The target was the Pentacotripeptide-repeat region of PRORP domain-containing protein from Selaginella moellendorffii.

Target sequence: MPVRNLVSWTSIVAGYAWNGHGQKSTEMFRAMELQGEIPDEISFVNVLTGCSHGGLLRRGWVYFQSMQRDYSLSPGKEHYCCLLDLLARSGRLDEAEDLLASMPFAPDEVACKTVLAACGIYRDLERAIRVADVVLDDHAGSSDCYLLLRNIFCEV

Starting minibinder sequence: MSEEEIKREAERAALEIAKAVQRRLQEGGEPFEEEKRQFERLADLLEANDSEEIAEFLERLNR

Co-folded model of the target and the binder:
């Protein structure tokens, strides 16, 4: 291609992010920035997905914070979910719990299941109970989180 | 009680069982088998969403 625009860059970053090339997706995101293209919400979903799949914890935090600080973009549900998944997979369960508590919207079933599944991997029943307690207060009868809590509970 | 209230009481009961088990684990003990059975039953009933059966089970738990 003789010229790359935001649509082309977004496709390149997404291609690497969703196909397990997280580090390459961040390199392409930086190349896009250096060429003068202004990232949008979709660009950030893609690079955060790359960070999450690639386990790039420090990078993921930097991109998440830069959305608002550098580009005046308010992180949305998808951005929070990407960062939450990255934190949970990395075993940073206290930061994941803090992120759940700080979201500007009620956590949905996916967000809760992400943290609860990680609690199972890291055998953190106490945190799982706290997360379930918060969800119960906000979402009476609306979630299958008790099925994941059952799975953790049965392994003790 | 409304169906919603019954379901919420069941969810609270399940969570209280989990809290009791966690305290016992922290003290170096093990879960009681009755606690495991009660939690599993509540989870099954919540998945089935049968308010009458939930209410009956909660009544037995409170005895």

Nothing was measured in a laboratory: every structure and every effect was a computed prediction.

The binding prediction for the first binder mutation, Q26→K in helix 1, was essentially no change. Glutamine had hydrogen-bonded to target E126, and lysine formed a salt bridge with the same residue. One polar contact apparently stood in for another, and the starting design was retained.

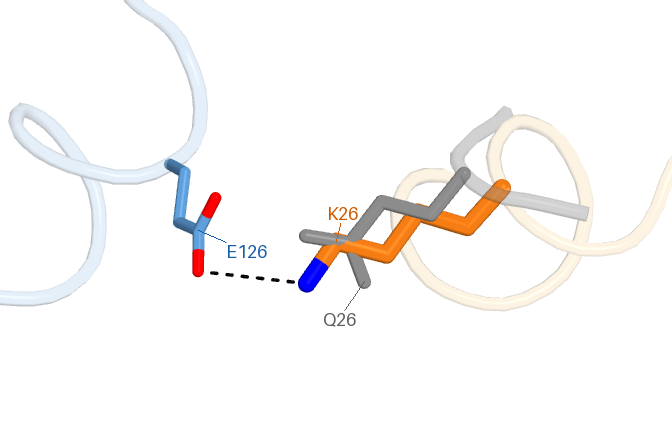
Q26→K beside target E126, with the old side chain gray, the new one orange and the target residue blue. Each close-up shows one of several predicted models, with close polar atoms joined by dashes; only those that persist from model to model count as bonds in the text.

Versus the starting design, the Q22→Y candidate was predicted to be the stronger binder. Like glutamine, this helix 1 tyrosine lay against target L125, E126 and I129, but it also hydrogen-bonded to E126, which lost its bond to binder Q26. A hydroxyl-tipped ring probably suited this partly nonpolar, partly charged patch. Y22 was carried forward.

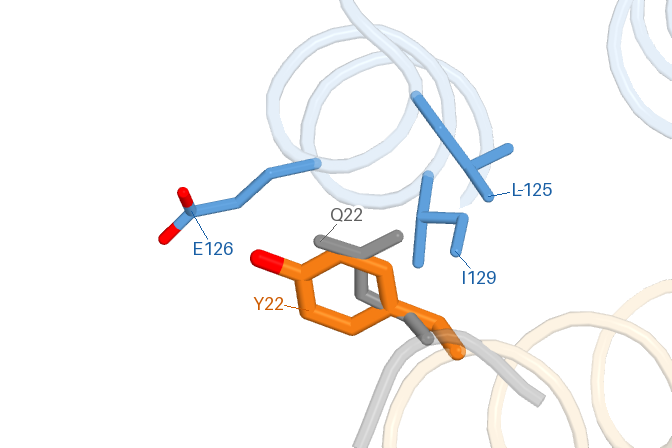
Q22→Y with target L125, E126 and I129.

Consider next L25→F with E47→D, a pair predicted to hurt binding severely. Binder L25 had touched target V156, while E47 in helix 2 had made a backbone hydrogen bond with target Y146 and a salt bridge with R150. The candidate could not be placed reliably on the target, so no new contacts explained the loss. It was discarded.

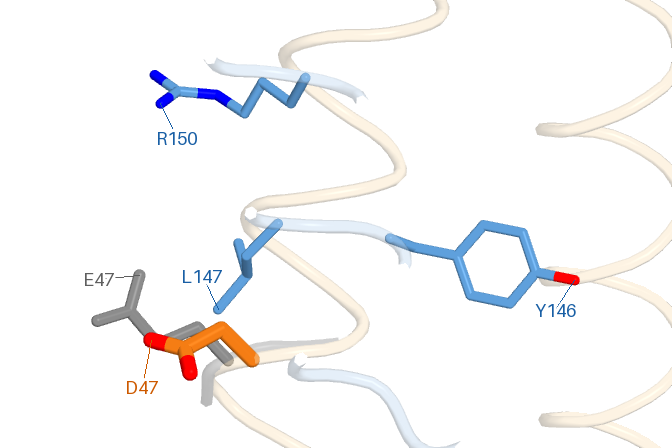
E47→D with target Y146, L147 and R150.

Once R8→Y and A43→M were made, the modelled interaction was strengthened. In helix 1, arginine had only grazed the target, whereas tyrosine rested on its L136 and A140. In helix 2, methionine kept alanine's target partners, Y146 and R150. Either mutation may have buried more surface, and both were kept.

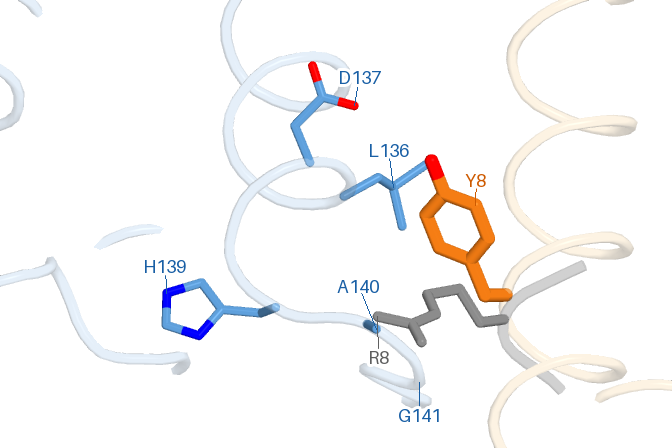
R8→Y with target L136, D137, H139, A140 and G141.

Under L46→W, predicted binding was worse. The helix 2 leucine had touched target Y146, and tryptophan reached S143 and L147 as well. However, binder E11 and F39 lost target L136 and L149, respectively, and binder E40 gained target C154 but lost its salt bridge to R150. The bulky ring probably disturbed the wider fit, and leucine stayed.

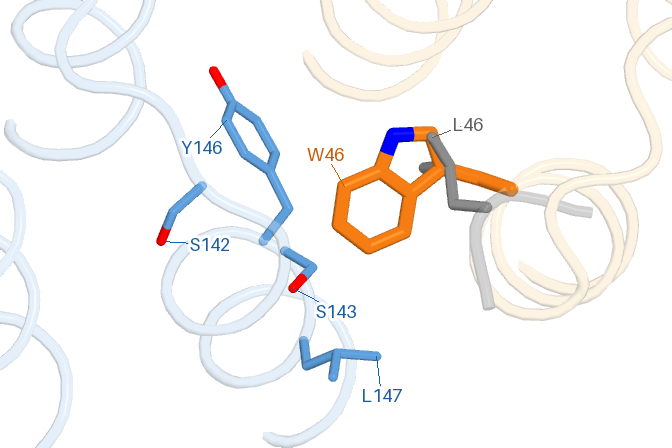
L46→W with target S142, S143, Y146 and L147.

E47→F, compared with the best design so far, was computed to be weaker. It gave up the salt bridge to target R150 for nonpolar contact with L147, while binder K36 gained contact with target F153. The exchange apparently did not pay, and it was dropped.

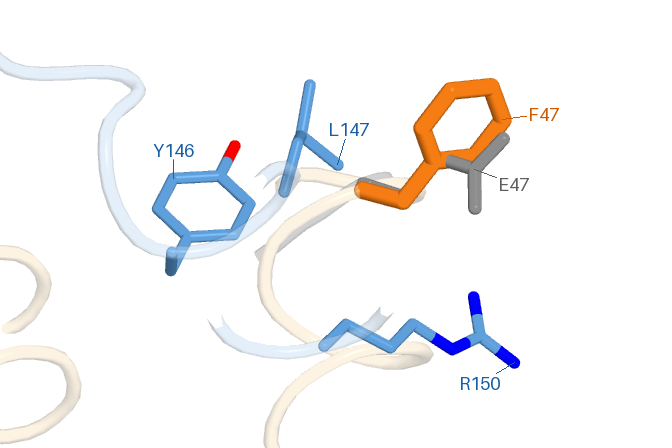
E47→F with target Y146, L147 and R150.

The binding prediction for E47→I was a gain. The same salt bridge disappeared, but isoleucine lay against both target Y146 and L147, where phenylalanine had reached only L147. This suggested that shape mattered as well as hydrophobicity. Binder E11 also gained a hydrogen bond to target Y146, although binder R12 lost its salt bridge to target D137. I47 was adopted.

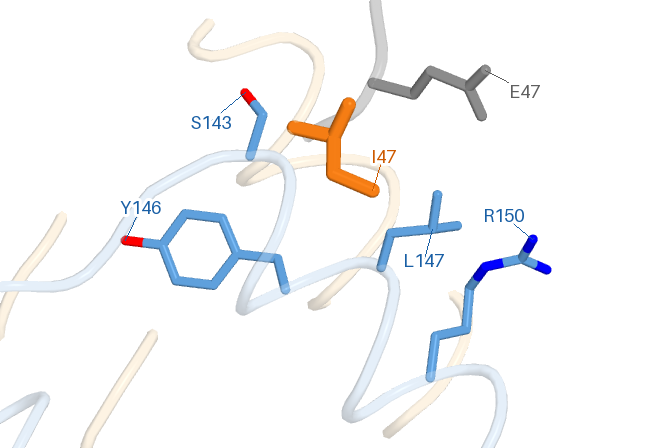
E47→I with target S143, Y146, L147 and R150.

Versus the best design so far, the candidate with Y8→W and E11→W was predicted to be the weaker binder. In helix 1, W11 added target A132 and L149 to its neighbours, but the pair forfeited hydrogen bonds to target D137 and Y146. Those losses, or the bulk of two tryptophans, may have outweighed the added contact. Neither was kept.

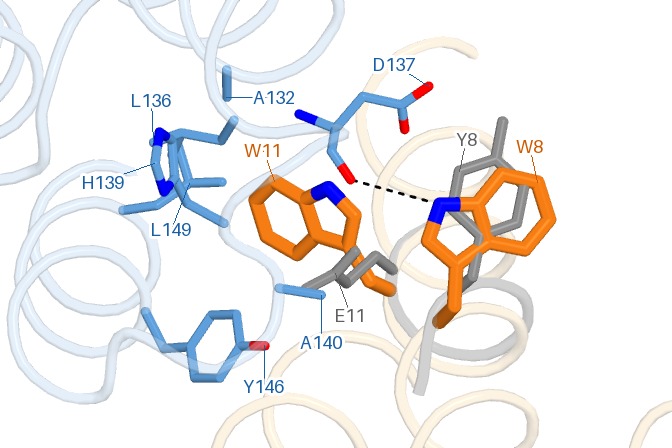
E11→W and Y8→W with target residues including A132, L136, D137, Y146 and L149.

Take next E40→S with L46→E, which greatly hurt modelled binding. Binder E40 had touched target C154 and formed a salt bridge with R150, and binder L46 had leaned on target Y146. Both replacements scarcely reached the target, so helix 2 probably lost two supports at once. The candidate was set aside.

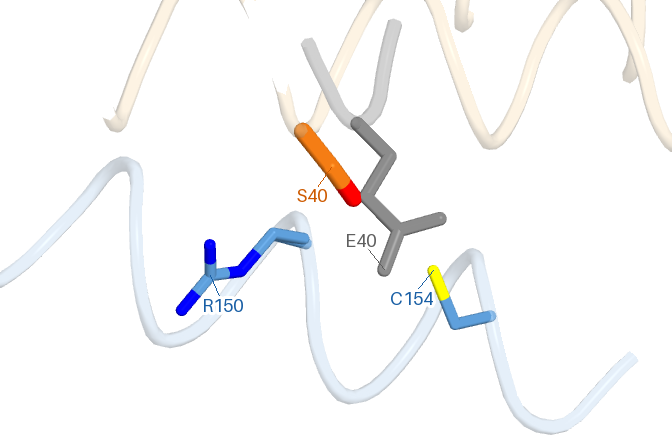
E40→S with target R150 and C154.

Once E11→M and K19→R were made, the predicted interaction was strengthened. Methionine lost the hydrogen bond to target Y146 but nestled among A132, V135, L136, Y146 and L149, a largely nonpolar patch that plausibly preferred it to a charged glutamate. Farther along helix 1, arginine preserved lysine's salt bridge to target D133. Both were carried forward, their separate contributions unknown.

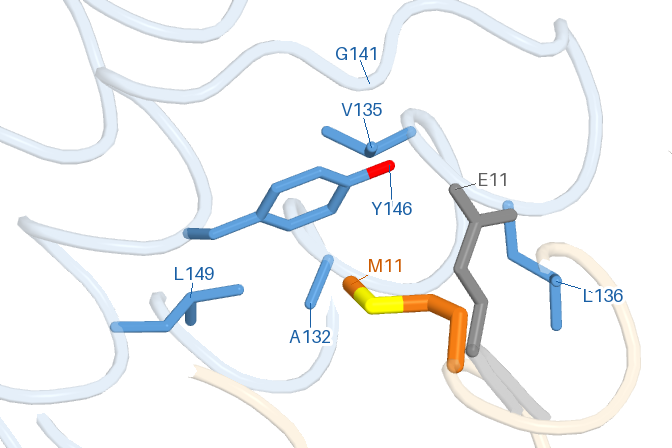
E11→M with target A132, V135, L136, G141, Y146 and L149.

Under P31→R, F39→L, L46→F and I47→V together, computed binding was far worse. The binder's loop residue 31 lost target V156, and residue 39 in helix 2 shifted from target L149 and F153 to R150 and C154. Binder residues 46 and 47 both left target Y146. The loss of so much nonpolar packing was a likely cause, and all four were rejected.

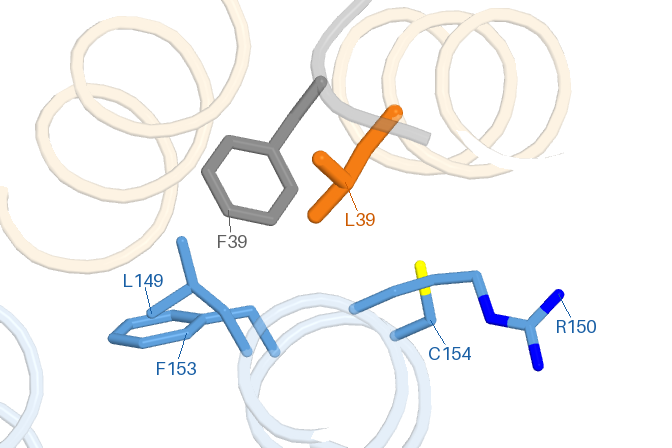
F39→L with target L149, R150, F153 and C154.

E53→A, compared with the best design so far, was predicted to be about equivalent. Neither side chain at this helix 3 position made lasting contact with the target, which probably explained the indifference. Glutamate was retained.

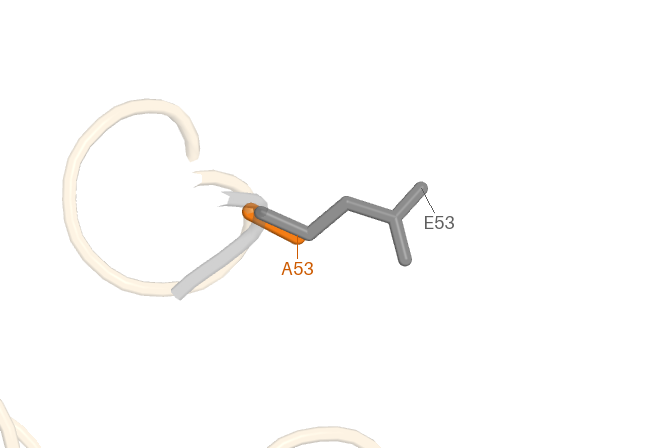
E53→A, with no target residue near enough to be drawn.

The binding prediction for Y8→W, L15→R, F39→Y and E40→R together was a large loss. No dependable bound arrangement emerged, so only the old contacts offered clues. Binder L15 had lain against target A132, D133 and L136, and binder E40 had paired with target R150. Arginines there might have buried one charge and repelled another. None of the four was kept.

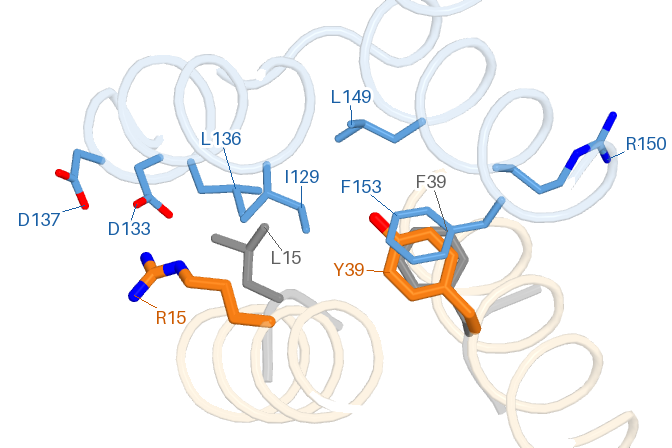
L15→R and F39→Y with target residues including D133, L136, L149 and F153.

Versus the best design so far, the candidate with V21→I and L46→F was expected to bind much more weakly. I21 in helix 1 made fuller contact with target F153, and binder F46 still touched target Y146. Elsewhere, binder M11 lost target A132 and L149, and binder L15 lost target L136. The larger side chains may have displaced helix 1, and both were dropped.

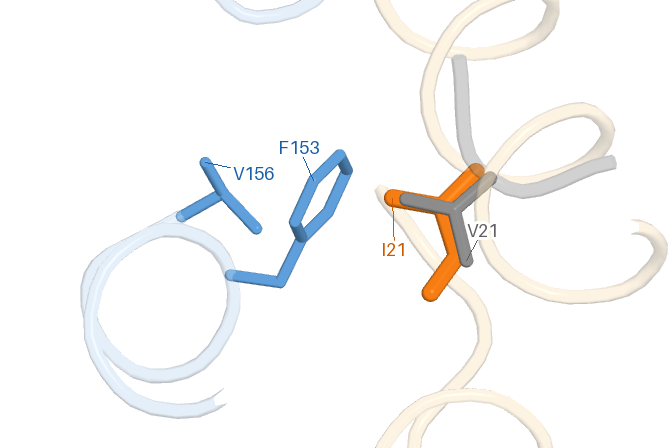
V21→I with target F153 and V156.

Consider now L15→H with L25→V, which hurt predicted binding badly. Histidine touched target I129 in place of A132, D133 and L136, and the shorter valine hardly reached target V156. Binder M11 again lost target A132 and L149. One or both leucines probably helped seat helix 1, and both stayed.

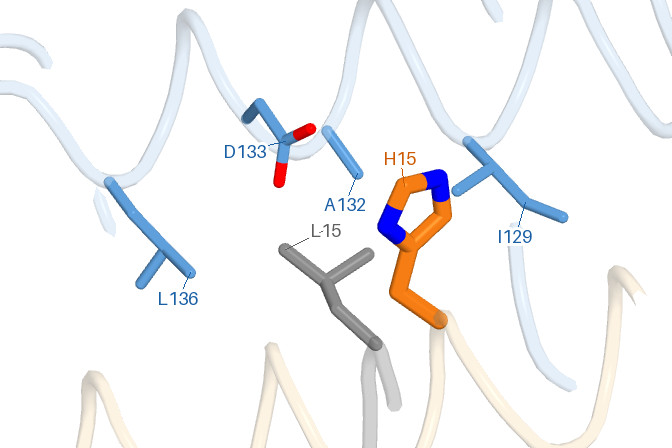
L15→H with target I129, A132, D133 and L136.

Once M11→L, E27→Q, E35→D and R60→E were made, the modelled interaction was strengthened. Leucine kept target V135, L136 and Y146 but not A132 or L149, and the other mutated positions, one in each helix, had no stable target contact before or after. Binder R19, K36 and F39 gained target I129, C154 and R150, respectively. The contacts did not single out a cause, and all four mutations were adopted.

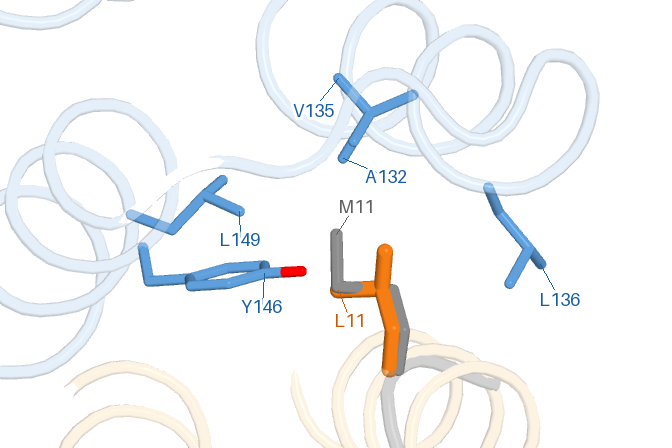
M11→L with target A132, V135, L136, Y146 and L149.

Under R19→N and Y22→I, predicted binding was far worse. Both positions kept their packing partners, but the salt bridge to target D133 and tyrosine's hydrogen bond to target E126 vanished. Binder Q26 regained its bond to E126 and binder I22 reached target F153, apparently without making up the difference. The pair was discarded.

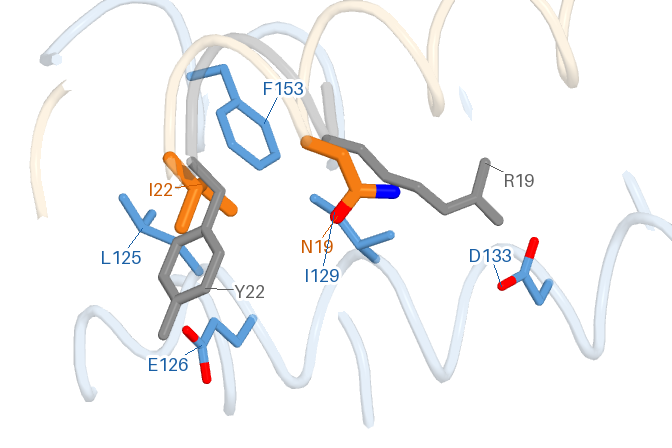
Y22→I and R19→N with target L125, E126, I129, D133 and F153.

E40→R with D44→W, compared with the best design so far, was computed to be much weaker. Tryptophan in helix 2 lay against target R150 but could not replace aspartate's salt bridge, while binder R40 kept only target C154. Removing two acids near target R150 and adding a positive charge probably spoiled the electrostatic match. Neither mutation was kept.

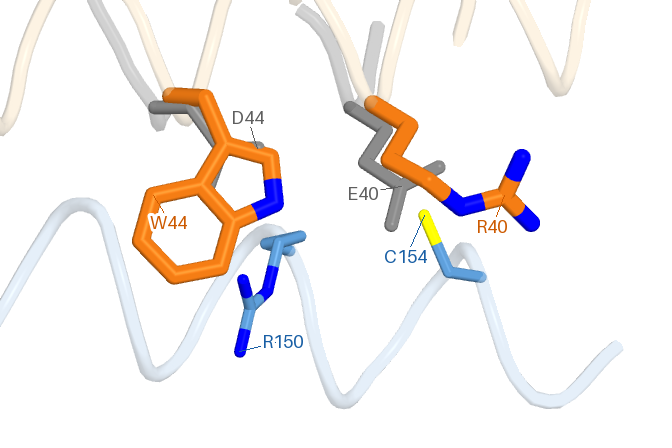
E40→R and D44→W with target R150 and C154.

The best design overall carried R8→Y, E11→L (by way of methionine), K19→R, Q22→Y, E27→Q, E35→D, A43→M, E47→I and R60→E. It was predicted to bind far better than the starting design, through a confidently modelled interface.

Final sequence: MSEEEIKYEALRAALEIARAVYRRLQQGGEPFEEDKRQFERLMDLLIANDSEEIAEFLEELNR

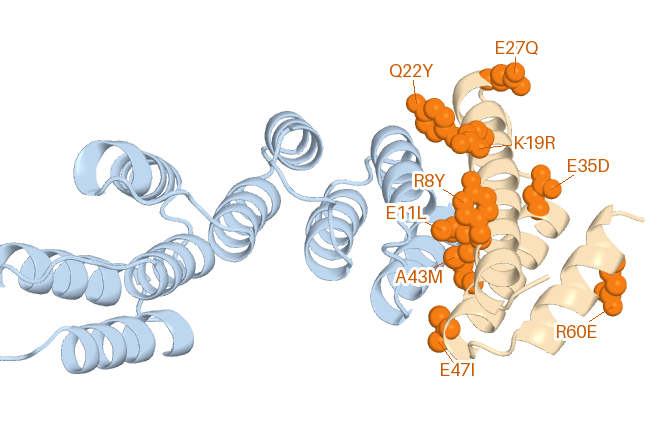
The final complex, with the target pale blue, the binder pale orange and side chains that differ from the start as orange spheres.

For this target, the predictions favored two binder helices presenting nonpolar side chains alongside a few matched polar groups. On helix 1, this meant leucine or methionine at position 11 against target V135, L136 and Y146, with binder Y8 and L15 also on target L136 and binder L25 on target V156. A basic residue at binder position 19 paired with target D133, and tyrosine at position 22 covered target L125 and I129 while bonding to E126.

On helix 2, they favored F39 against target L149 and F153, binder M43, L46 and I47 around target Y146, and acids at binder positions 40 and 44 near target R150. They disfavored aromatic residues at binder positions 46 and 47. On the less direct evidence of combined mutations, they also argued against tryptophan at binder position 8 or 11, replacing L15, L25 or F39, arginine at position 40, and giving up the remaining salt bridges to target D133 and R150.